Engineer: The target is the Rho-binding antiterminator from Flammeovirga.

Target sequence: MSENKNYKPIACATYDQYEIWAMHGTLLHFQLKNREIEAKIKTLIVEEKVEYAVLDNTEKVRLDEIVEVKEVKI

Starting nanobody, numbered sequentially: QVQLQESGGGLVQAGGSLRLSCAASGSTVSEAIMTWYRQAPGKQREWVATMTRSGRTYYASSVEGRFTLSRDNAKNTVYLQMNSLKPEDTAVYYCNLFRRGVNYWGQGTQVTVSS

This is the structural model for those sequences.
């Protein structure tokens, strides 16, 4: 069950950046409050007005829970 | 099955214009991220322009102000209007459709800009 009553949509430019990263299959490092994830964004979805990144590790992450994202470069 | 058909390439003099088209079938362009890339001989493929699902457009710095990406949903087609063309714009231009985690590619169209 989603905790989405307090979701605040992220900036449109940031949403676009996430879509572009998904399109390119960019490997990303996500900083959340209590954990870190290294993954590619498979796609973005909206459920009940909450924006999520669906990751290639099958995890679904709310965009407003992401503290920082960086490209993982070789 | 998703197919992309590119057209509009050709030979043009520097300072001239071309409009490239990418007609899609099997997927809807307004529900996808539509991107143009280009690749010149001996160079890596270069990103040119992207239209997100919302219709916002983004351009590589080398083409901003000269190229315009647009979408005609009734024809399920995206266009790349290329103005003030330079010899360094010479490349094969590729259309890409990204939807639901999958990239689909066109076969490319040659653009040649002579001085």
């Amino acid at each position: 069950m989603s905790e989405n009553k307090n979701y605040k949509p992220i900036a449109c430019a940031t949403y676009d950046q996430y879509e572009i990263w998904a399109m390119h299959g960019t490997l990303l490092h996500f900083q959340l409050k209590n954990r870190e994830i290294e993954a590619k964004i498979k796609t973005l979805i909206v459920e009940e007005k909450v924006e999520y990144a669906v990751l290639d590790n099958t995890e679904k992450v709310r965009l407003d829970e992401i503290v920082e994202v960086k490209e993982v470069k070789i | 099955q998703v197919q992309l058909q590119e057209s509009g390439g050709g030979l043009v003099q520097a300072g001239g214009s071309l409009r490239l088209s990418c007609a899609a079938s099997g997927s809807t362009v307004s529900e996808a991220i539509m991107t143009w890339y280009r690749q010149a001989p001996g160079k890596q493929r270069e990103w040119v322009a992207t239209m997100t699902r919302s219709g916002r457009t983004y351009y590589a710095s080398s083409v901003e102000g000269r190229f315009t990406l647009s979408r005609d949903n009734a024809k399920n087609t995206v266009y790349l209007q290329m103005n003030s063309l330079k010899p360094e714009d010479t490349a094969v231009y590729y259309c890409n459709l990204f939807r639901r985690g999958v990239n689909y590619w066109g076969q490319g169209t040659q653009v040649t800009v002579s001085s």

Analyst: The structures and effects discussed here are a structural model's predictions, plausible but unverified by measurement.

Engineer: What does Y58E, in the binder's CDR2, do as a first step?

Analyst: It is predicted to be deleterious. An aromatic ring gives way to a carboxylate, but neither design has a reliable placement on the target, so contacts cannot explain why. The starting design remains the parent.

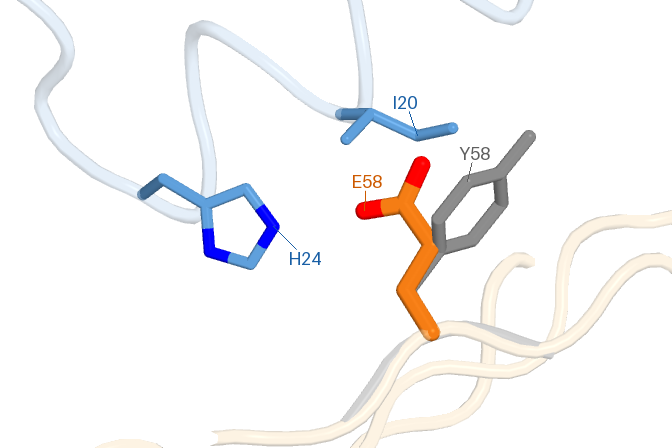
Y58E near target I20 and H24, with the old binder overlaid on the new pose, the old side chain gray, the new one orange and target residues blue. These views use one predicted model apiece and draw its polar contacts as dashes; a bond that most other predictions lack is treated as absent in the text.

Engineer: And Y58I, at the same position?

Analyst: That also ranks lower than the parent and is dropped. With a branched hydrophobic side chain here, the binder still has no dependable pose to interpret.

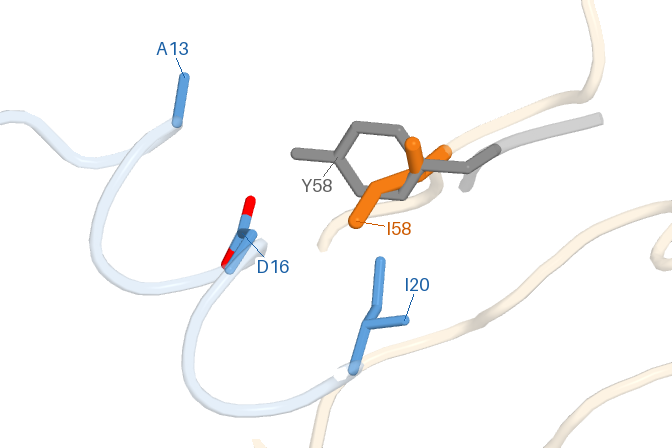
Y58I with target A13, D16 and I20.

Engineer: What about F98I and G101L together in CDR3?

Analyst: The pair is computed to be unfavorable, so the parent stays. The loop loses an aromatic ring and a flexible glycine, but the placement remains uncertain and neither change can be singled out.

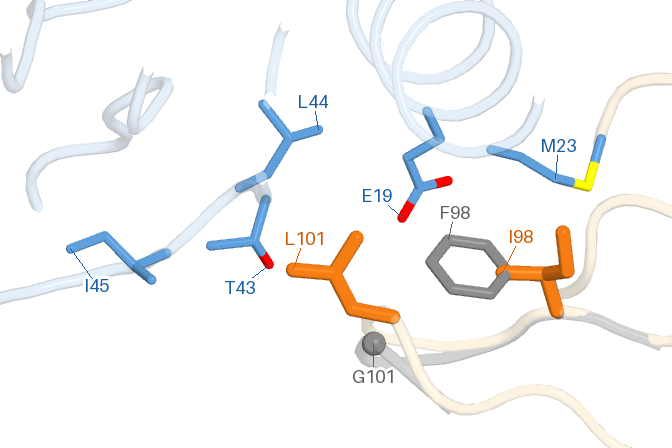
F98I and G101L near target E19, M23, T43, L44 and I45, with the old binder overlaid on the new pose.

Engineer: How does N103K, also in CDR3, fare?

Analyst: It is predicted to be beneficial, and becomes the parent. Where the asparagine design had no settled pose, K103 lies against target M23 and hydrogen bonds to its backbone. Lysine may suit this spot because it offers both a nonpolar stem and a hydrogen bond donor with long reach.

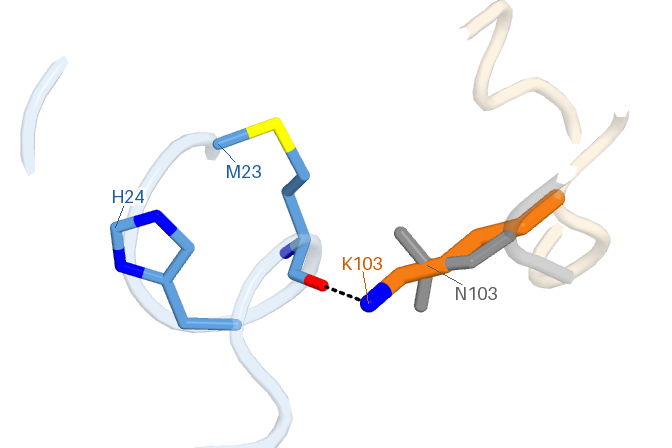
N103K with target M23 and H24.

Engineer: What happens with R53L in CDR2?

Analyst: The modelled interface deteriorates. R53 forms a hydrogen bond with target Y15 and a salt bridge with target E19. Leucine rests against E19 and hydrogen bonds to it through backbone, while binder R56 gains contact with target C12. These apparently do not make up for arginine's polar interactions, and R53 is kept.

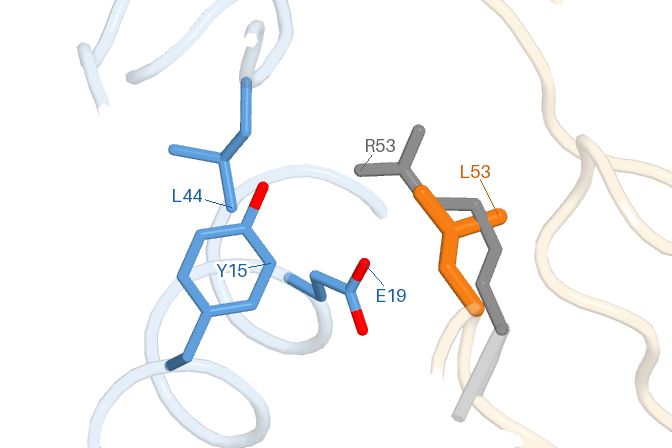
R53L with target Y15, E19 and L44.

Engineer: And I33S, in CDR1?

Analyst: It ranks far lower and is discarded. I33 sits against target E19 and M23, whereas the serine variant cannot be placed reliably. A small polar side chain probably leaves too little nonpolar surface to cover this part of the target helix.

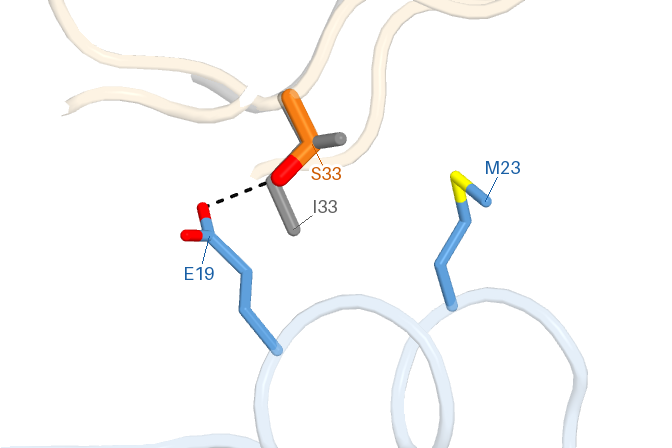
I33S with target E19 and M23.

Engineer: What comes of R56S in CDR2 with G101T in CDR3?

Analyst: Together they are predicted to be strongly deleterious. In the parent, R56 lies along target D16 and forms a salt bridge with it, while G101 only grazes target K42 and T43. The variant has no trustworthy pose. Losing the charge pair is a plausible cause, though threonine could also constrain the loop. Neither is kept.

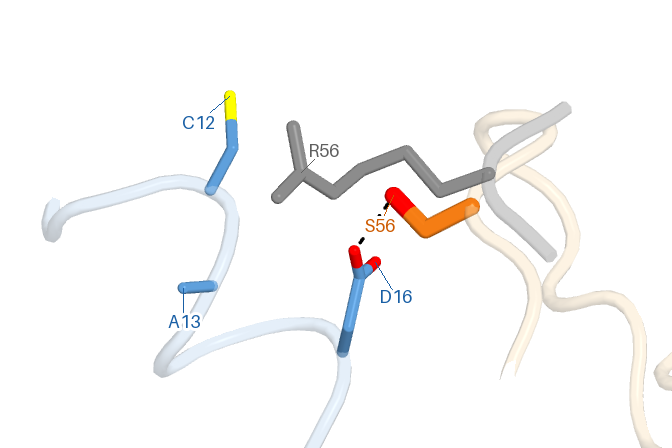
R56S with target C12, A13 and D16.

Engineer: How about I33L in CDR1, with R100S and K103H in CDR3?

Analyst: The modelled interface improves, and all three enter the parent. L33 keeps isoleucine's contacts with target E19 and M23 and also reaches I20. H103 preserves lysine's contact with target M23 and the hydrogen bond to its backbone. S100, like the arginine before it, only brushes target T43. Elsewhere, binder R56 trades packing against target D16 for C12. Leucine's shape may fit the helix better, but this step does not isolate its contribution.

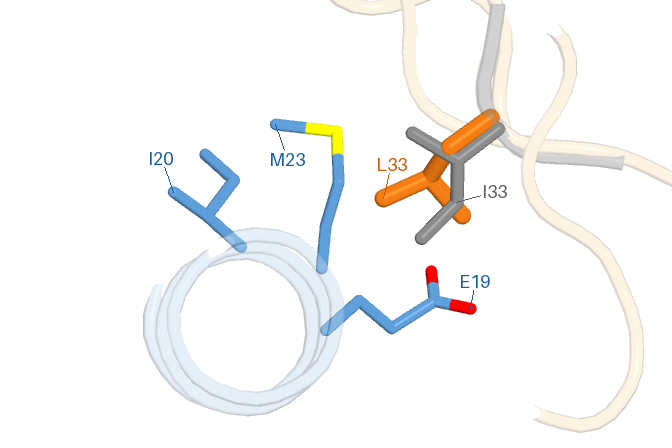
I33L with target E19, I20 and M23.

Engineer: What do F98I and S100Q do in CDR3?

Analyst: They are computed to be highly unfavorable, and the parent stands. The F98 ring covers target A22 and M23, while S100 hardly meets target T43. After the changes, the binder's placement is uncertain. Loss of the broad ring seems the likelier cause, although glutamine's effect cannot be separated.

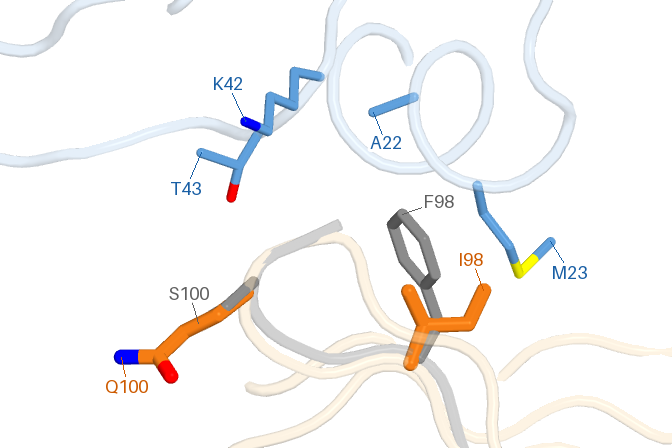
F98I and S100Q overlaid on the parent's pose, with target A22, M23, K42 and T43.

Engineer: And T35V in CDR1 with T52V in CDR2?

Analyst: This design ranks far higher and becomes the parent. Each change swaps a hydroxyl for a methyl at nearly the same size. V35 touches target M23, as threonine did. V52 keeps target I20 but gives up threonine's contact and hydrogen bond with D16. Meanwhile, the binder's framework W47 comes against target M23, and its R56 settles against D16 again. A more hydrophobic surface probably suits I20 and M23, though the credit belongs to the pair.

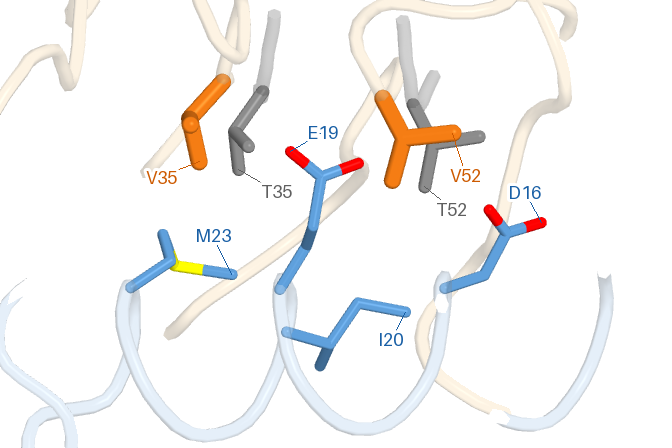
T35V and T52V with target D16, E19, I20 and M23.

Engineer: What does L33M do in CDR1?

Analyst: It is predicted to be strongly deleterious. In this parent, L33 meets target E19 and M23. Methionine retains both and adds target I20, but binder V52 loses its own contact with I20. The longer chain may disturb its neighbor's fit, although the contacts hardly explain so large a drop. Leucine stays.

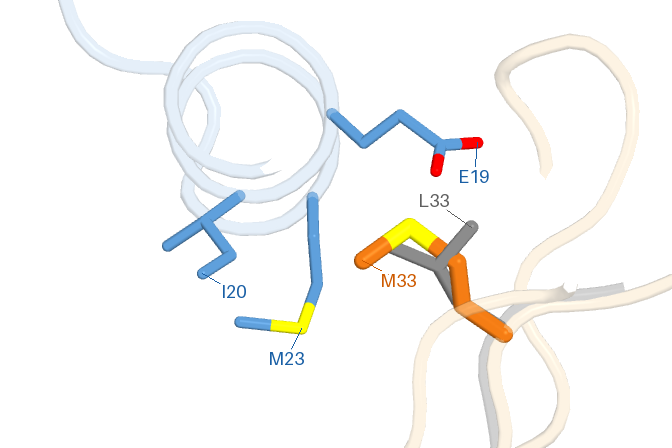
L33M with target E19, I20 and M23.

Engineer: How does G101D fare in CDR3?

Analyst: It is predicted to be neutral. Glycine skims target K42 and T43, while aspartate rests against K42 and makes a hydrogen bond with it, backbone to backbone. The cost of restricting the loop or partly burying a charge may offset the added contact. The parent keeps glycine.

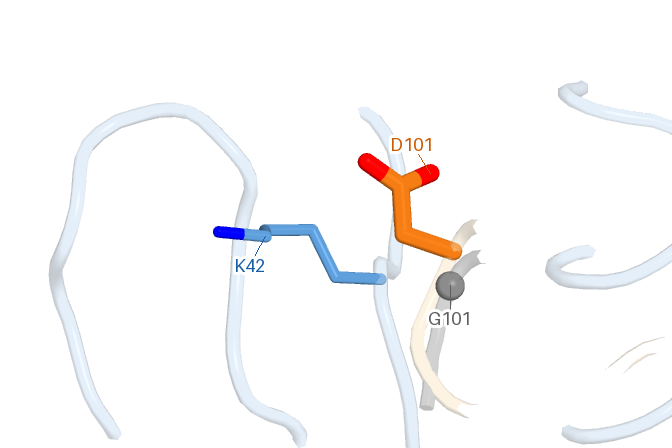
G101D with target K42.

Engineer: What about a change in each CDR, with L33I, R56S and F98L?

Analyst: The modelled interface deteriorates sharply. In the parent, L33 contacts target E19 and M23, R56 pairs with target D16, and F98 covers target A22 and M23. The variant has no reliable pose and is set aside. Isoleucine at 33 allowed a defined pose earlier, which points toward the lost salt bridge or ring without proving either responsible.

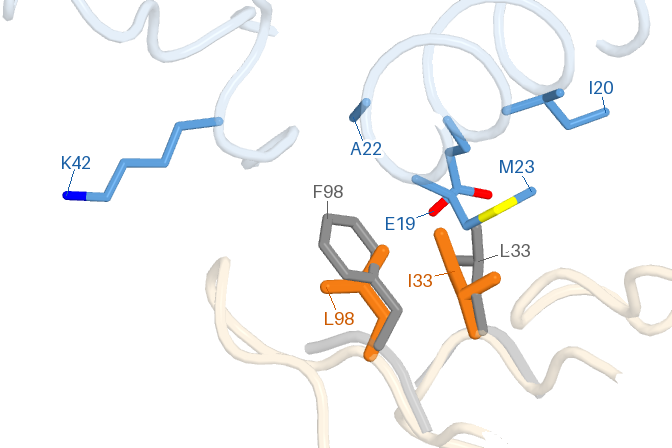
L33I and F98L overlaid on the parent's pose, with target E19, I20, A22, M23 and K42.

Engineer: And R56K alone, in CDR2?

Analyst: It ranks lower, so arginine remains. R56 has close contact and a salt bridge with target D16, which lysine scarcely touches. Binder Y58 also loses its hydrogen bond and packing with D16. Positive charge alone seems insufficient, perhaps because arginine's longer reach and flat guanidinium group organize this corner of the interface.

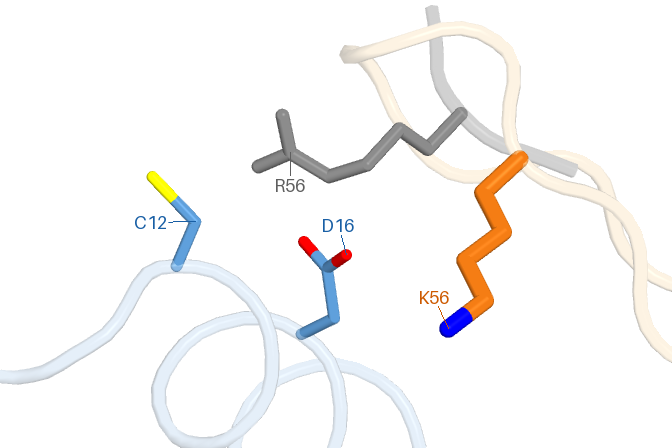
R56K with target C12 and D16.

Engineer: What follows from T50W, V52W and Y58H, all in CDR2?

Analyst: The combination is computed to be very unfavorable and is not retained. T50 touches target M23, V52 touches target I20, and Y58 lies across target D16 and I20, hydrogen bonding to D16. No dependable placement survives the changes. Two tryptophans may crowd a space suited to small side chains, and histidine may fall short of tyrosine's reach.

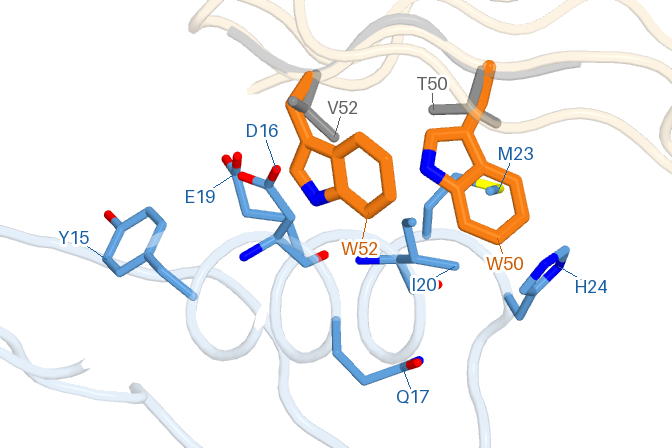
T50W and V52W overlaid on the parent's pose, with target Y15, D16, Q17, E19, I20, M23 and H24.

Engineer: How about Y58F in CDR2 with G101R in CDR3?

Analyst: That ranks far below the parent, and the pose shifts. Lacking tyrosine's hydroxyl, F58 makes no hydrogen bond to target D16, and it leaves D16 and I20 for H24. Where glycine grazed target K42 and T43, R101 contacts target I10, Y15 and E51, with a hydrogen bond to the I10 backbone and a salt bridge to E51.

Binder F98 gains target Y15 and E19, but binder L33 exchanges E19 and M23 for I20, and binder R53 loses its E19 salt bridge. The new contacts seem to come at the expense of the central ones. Either change could drive the shift, and neither is kept.

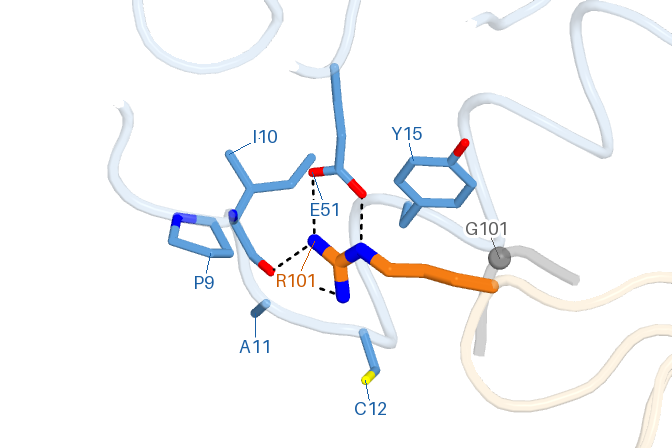
G101R near target P9, I10, A11, C12, Y15 and E51, with the old binder overlaid on the new pose.

Engineer: What about Y58D in CDR2, with F98D and S100L in CDR3?

Analyst: They are predicted to be severely deleterious, leaving the parent in place. Y58 engages target D16 and I20, F98 covers target A22 and M23, and S100 just brushes target K42 and T43. The variant cannot be placed with any certainty. Replacing both rings with carboxylates probably strips away packing and invites repulsion from the acidic helix, though the individual effects are unresolved.

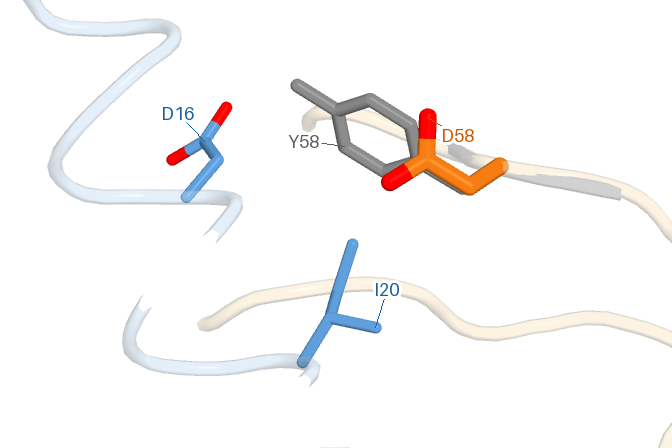
Y58D overlaid on the parent's pose, with target D16 and I20.

Engineer: What does R53Y do in CDR2?

Analyst: The modelled interface deteriorates greatly. Here R53 forms a salt bridge with target E19 and a hydrogen bond to the backbone of target L44. Tyrosine makes neither and only glances off E19. As with leucine earlier, an uncharged side chain appears a poor substitute, so arginine stays.

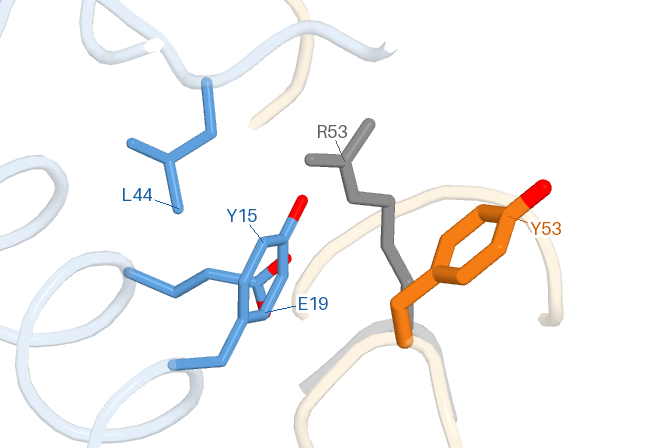
R53Y with target Y15, E19 and L44.

Engineer: And Y58K in CDR2 with F98W in CDR3?

Analyst: This step is computed to be unfavorable and is not carried forward. K58 keeps contact with target I20 but loses tyrosine's packing and hydrogen bond with D16. W98 covers target A22 and M23, as phenylalanine did. Binder W47 and R56 also lose their packing against target M23 and D16, respectively. The losses around D16 may explain the result, but the larger ring could contribute too.

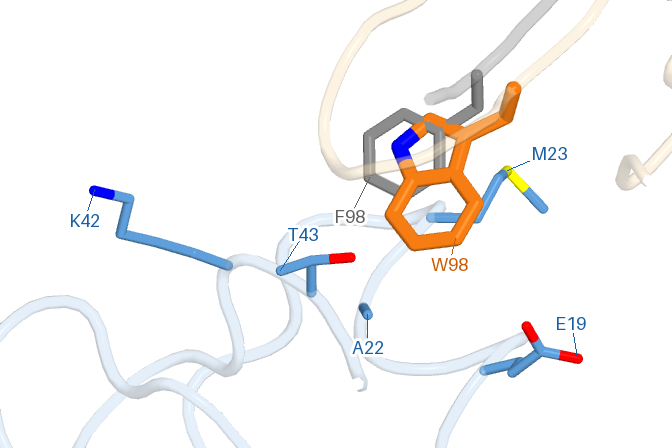
F98W with target E19, A22, M23, K42 and T43.

Engineer: Which design is best overall?

Analyst: The one from the T35V and T52V step, which also carries I33L, R100S and N103H relative to the start. It ranks far higher than the starting nanobody, and its interface is predicted with confidence.

Its sequence is: QVQLQESGGGLVQAGGSLRLSCAASGSTVSEALMVWYRQAPGKQREWVATMVRSGRTYYASSVEGRFTLSRDNAKNTVYLQMNSLKPEDTAVYYCNLFRSGVHYWGQGTQVTVSS

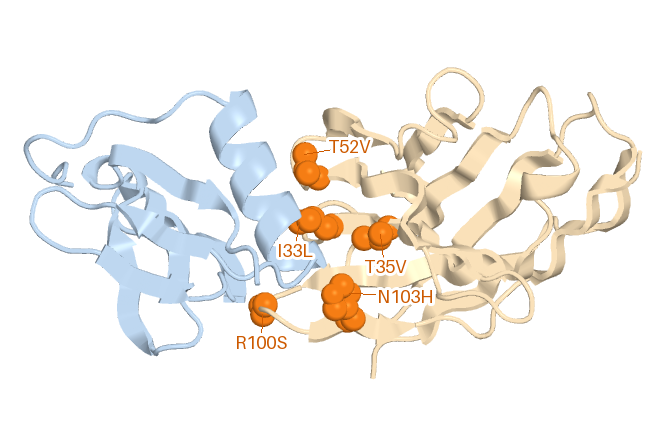
The whole final complex, with the target pale blue, the binder pale orange and side chains that differ from the start as orange spheres.

Engineer: What does this target want from a binder?

Analyst: The predictions favor a closely fitted, largely hydrophobic surface over target I20, A22 and M23. On the binder, that means leucine at 33, compact side chains at V35, T50 and V52, and aromatic rings at W47 and F98. At 103, they favor a residue such as histidine or lysine that can rest on target M23 and hydrogen bond to its backbone. Beside this patch, they favor binder arginines at 53 and 56 for target E19 and D16, respectively, with binder Y58 spanning D16 and I20.

They disfavor serine or methionine at binder position 33 and replacing either arginine, even with lysine at 56. Tryptophans at 50 and 52 and loss of the ring at 98 also look best avoided, though that evidence comes from combined changes. Extra contacts from position 101 bring no predicted gain in the variants tried, so the priority is the fit around target M23 and the pairing with D16 and E19.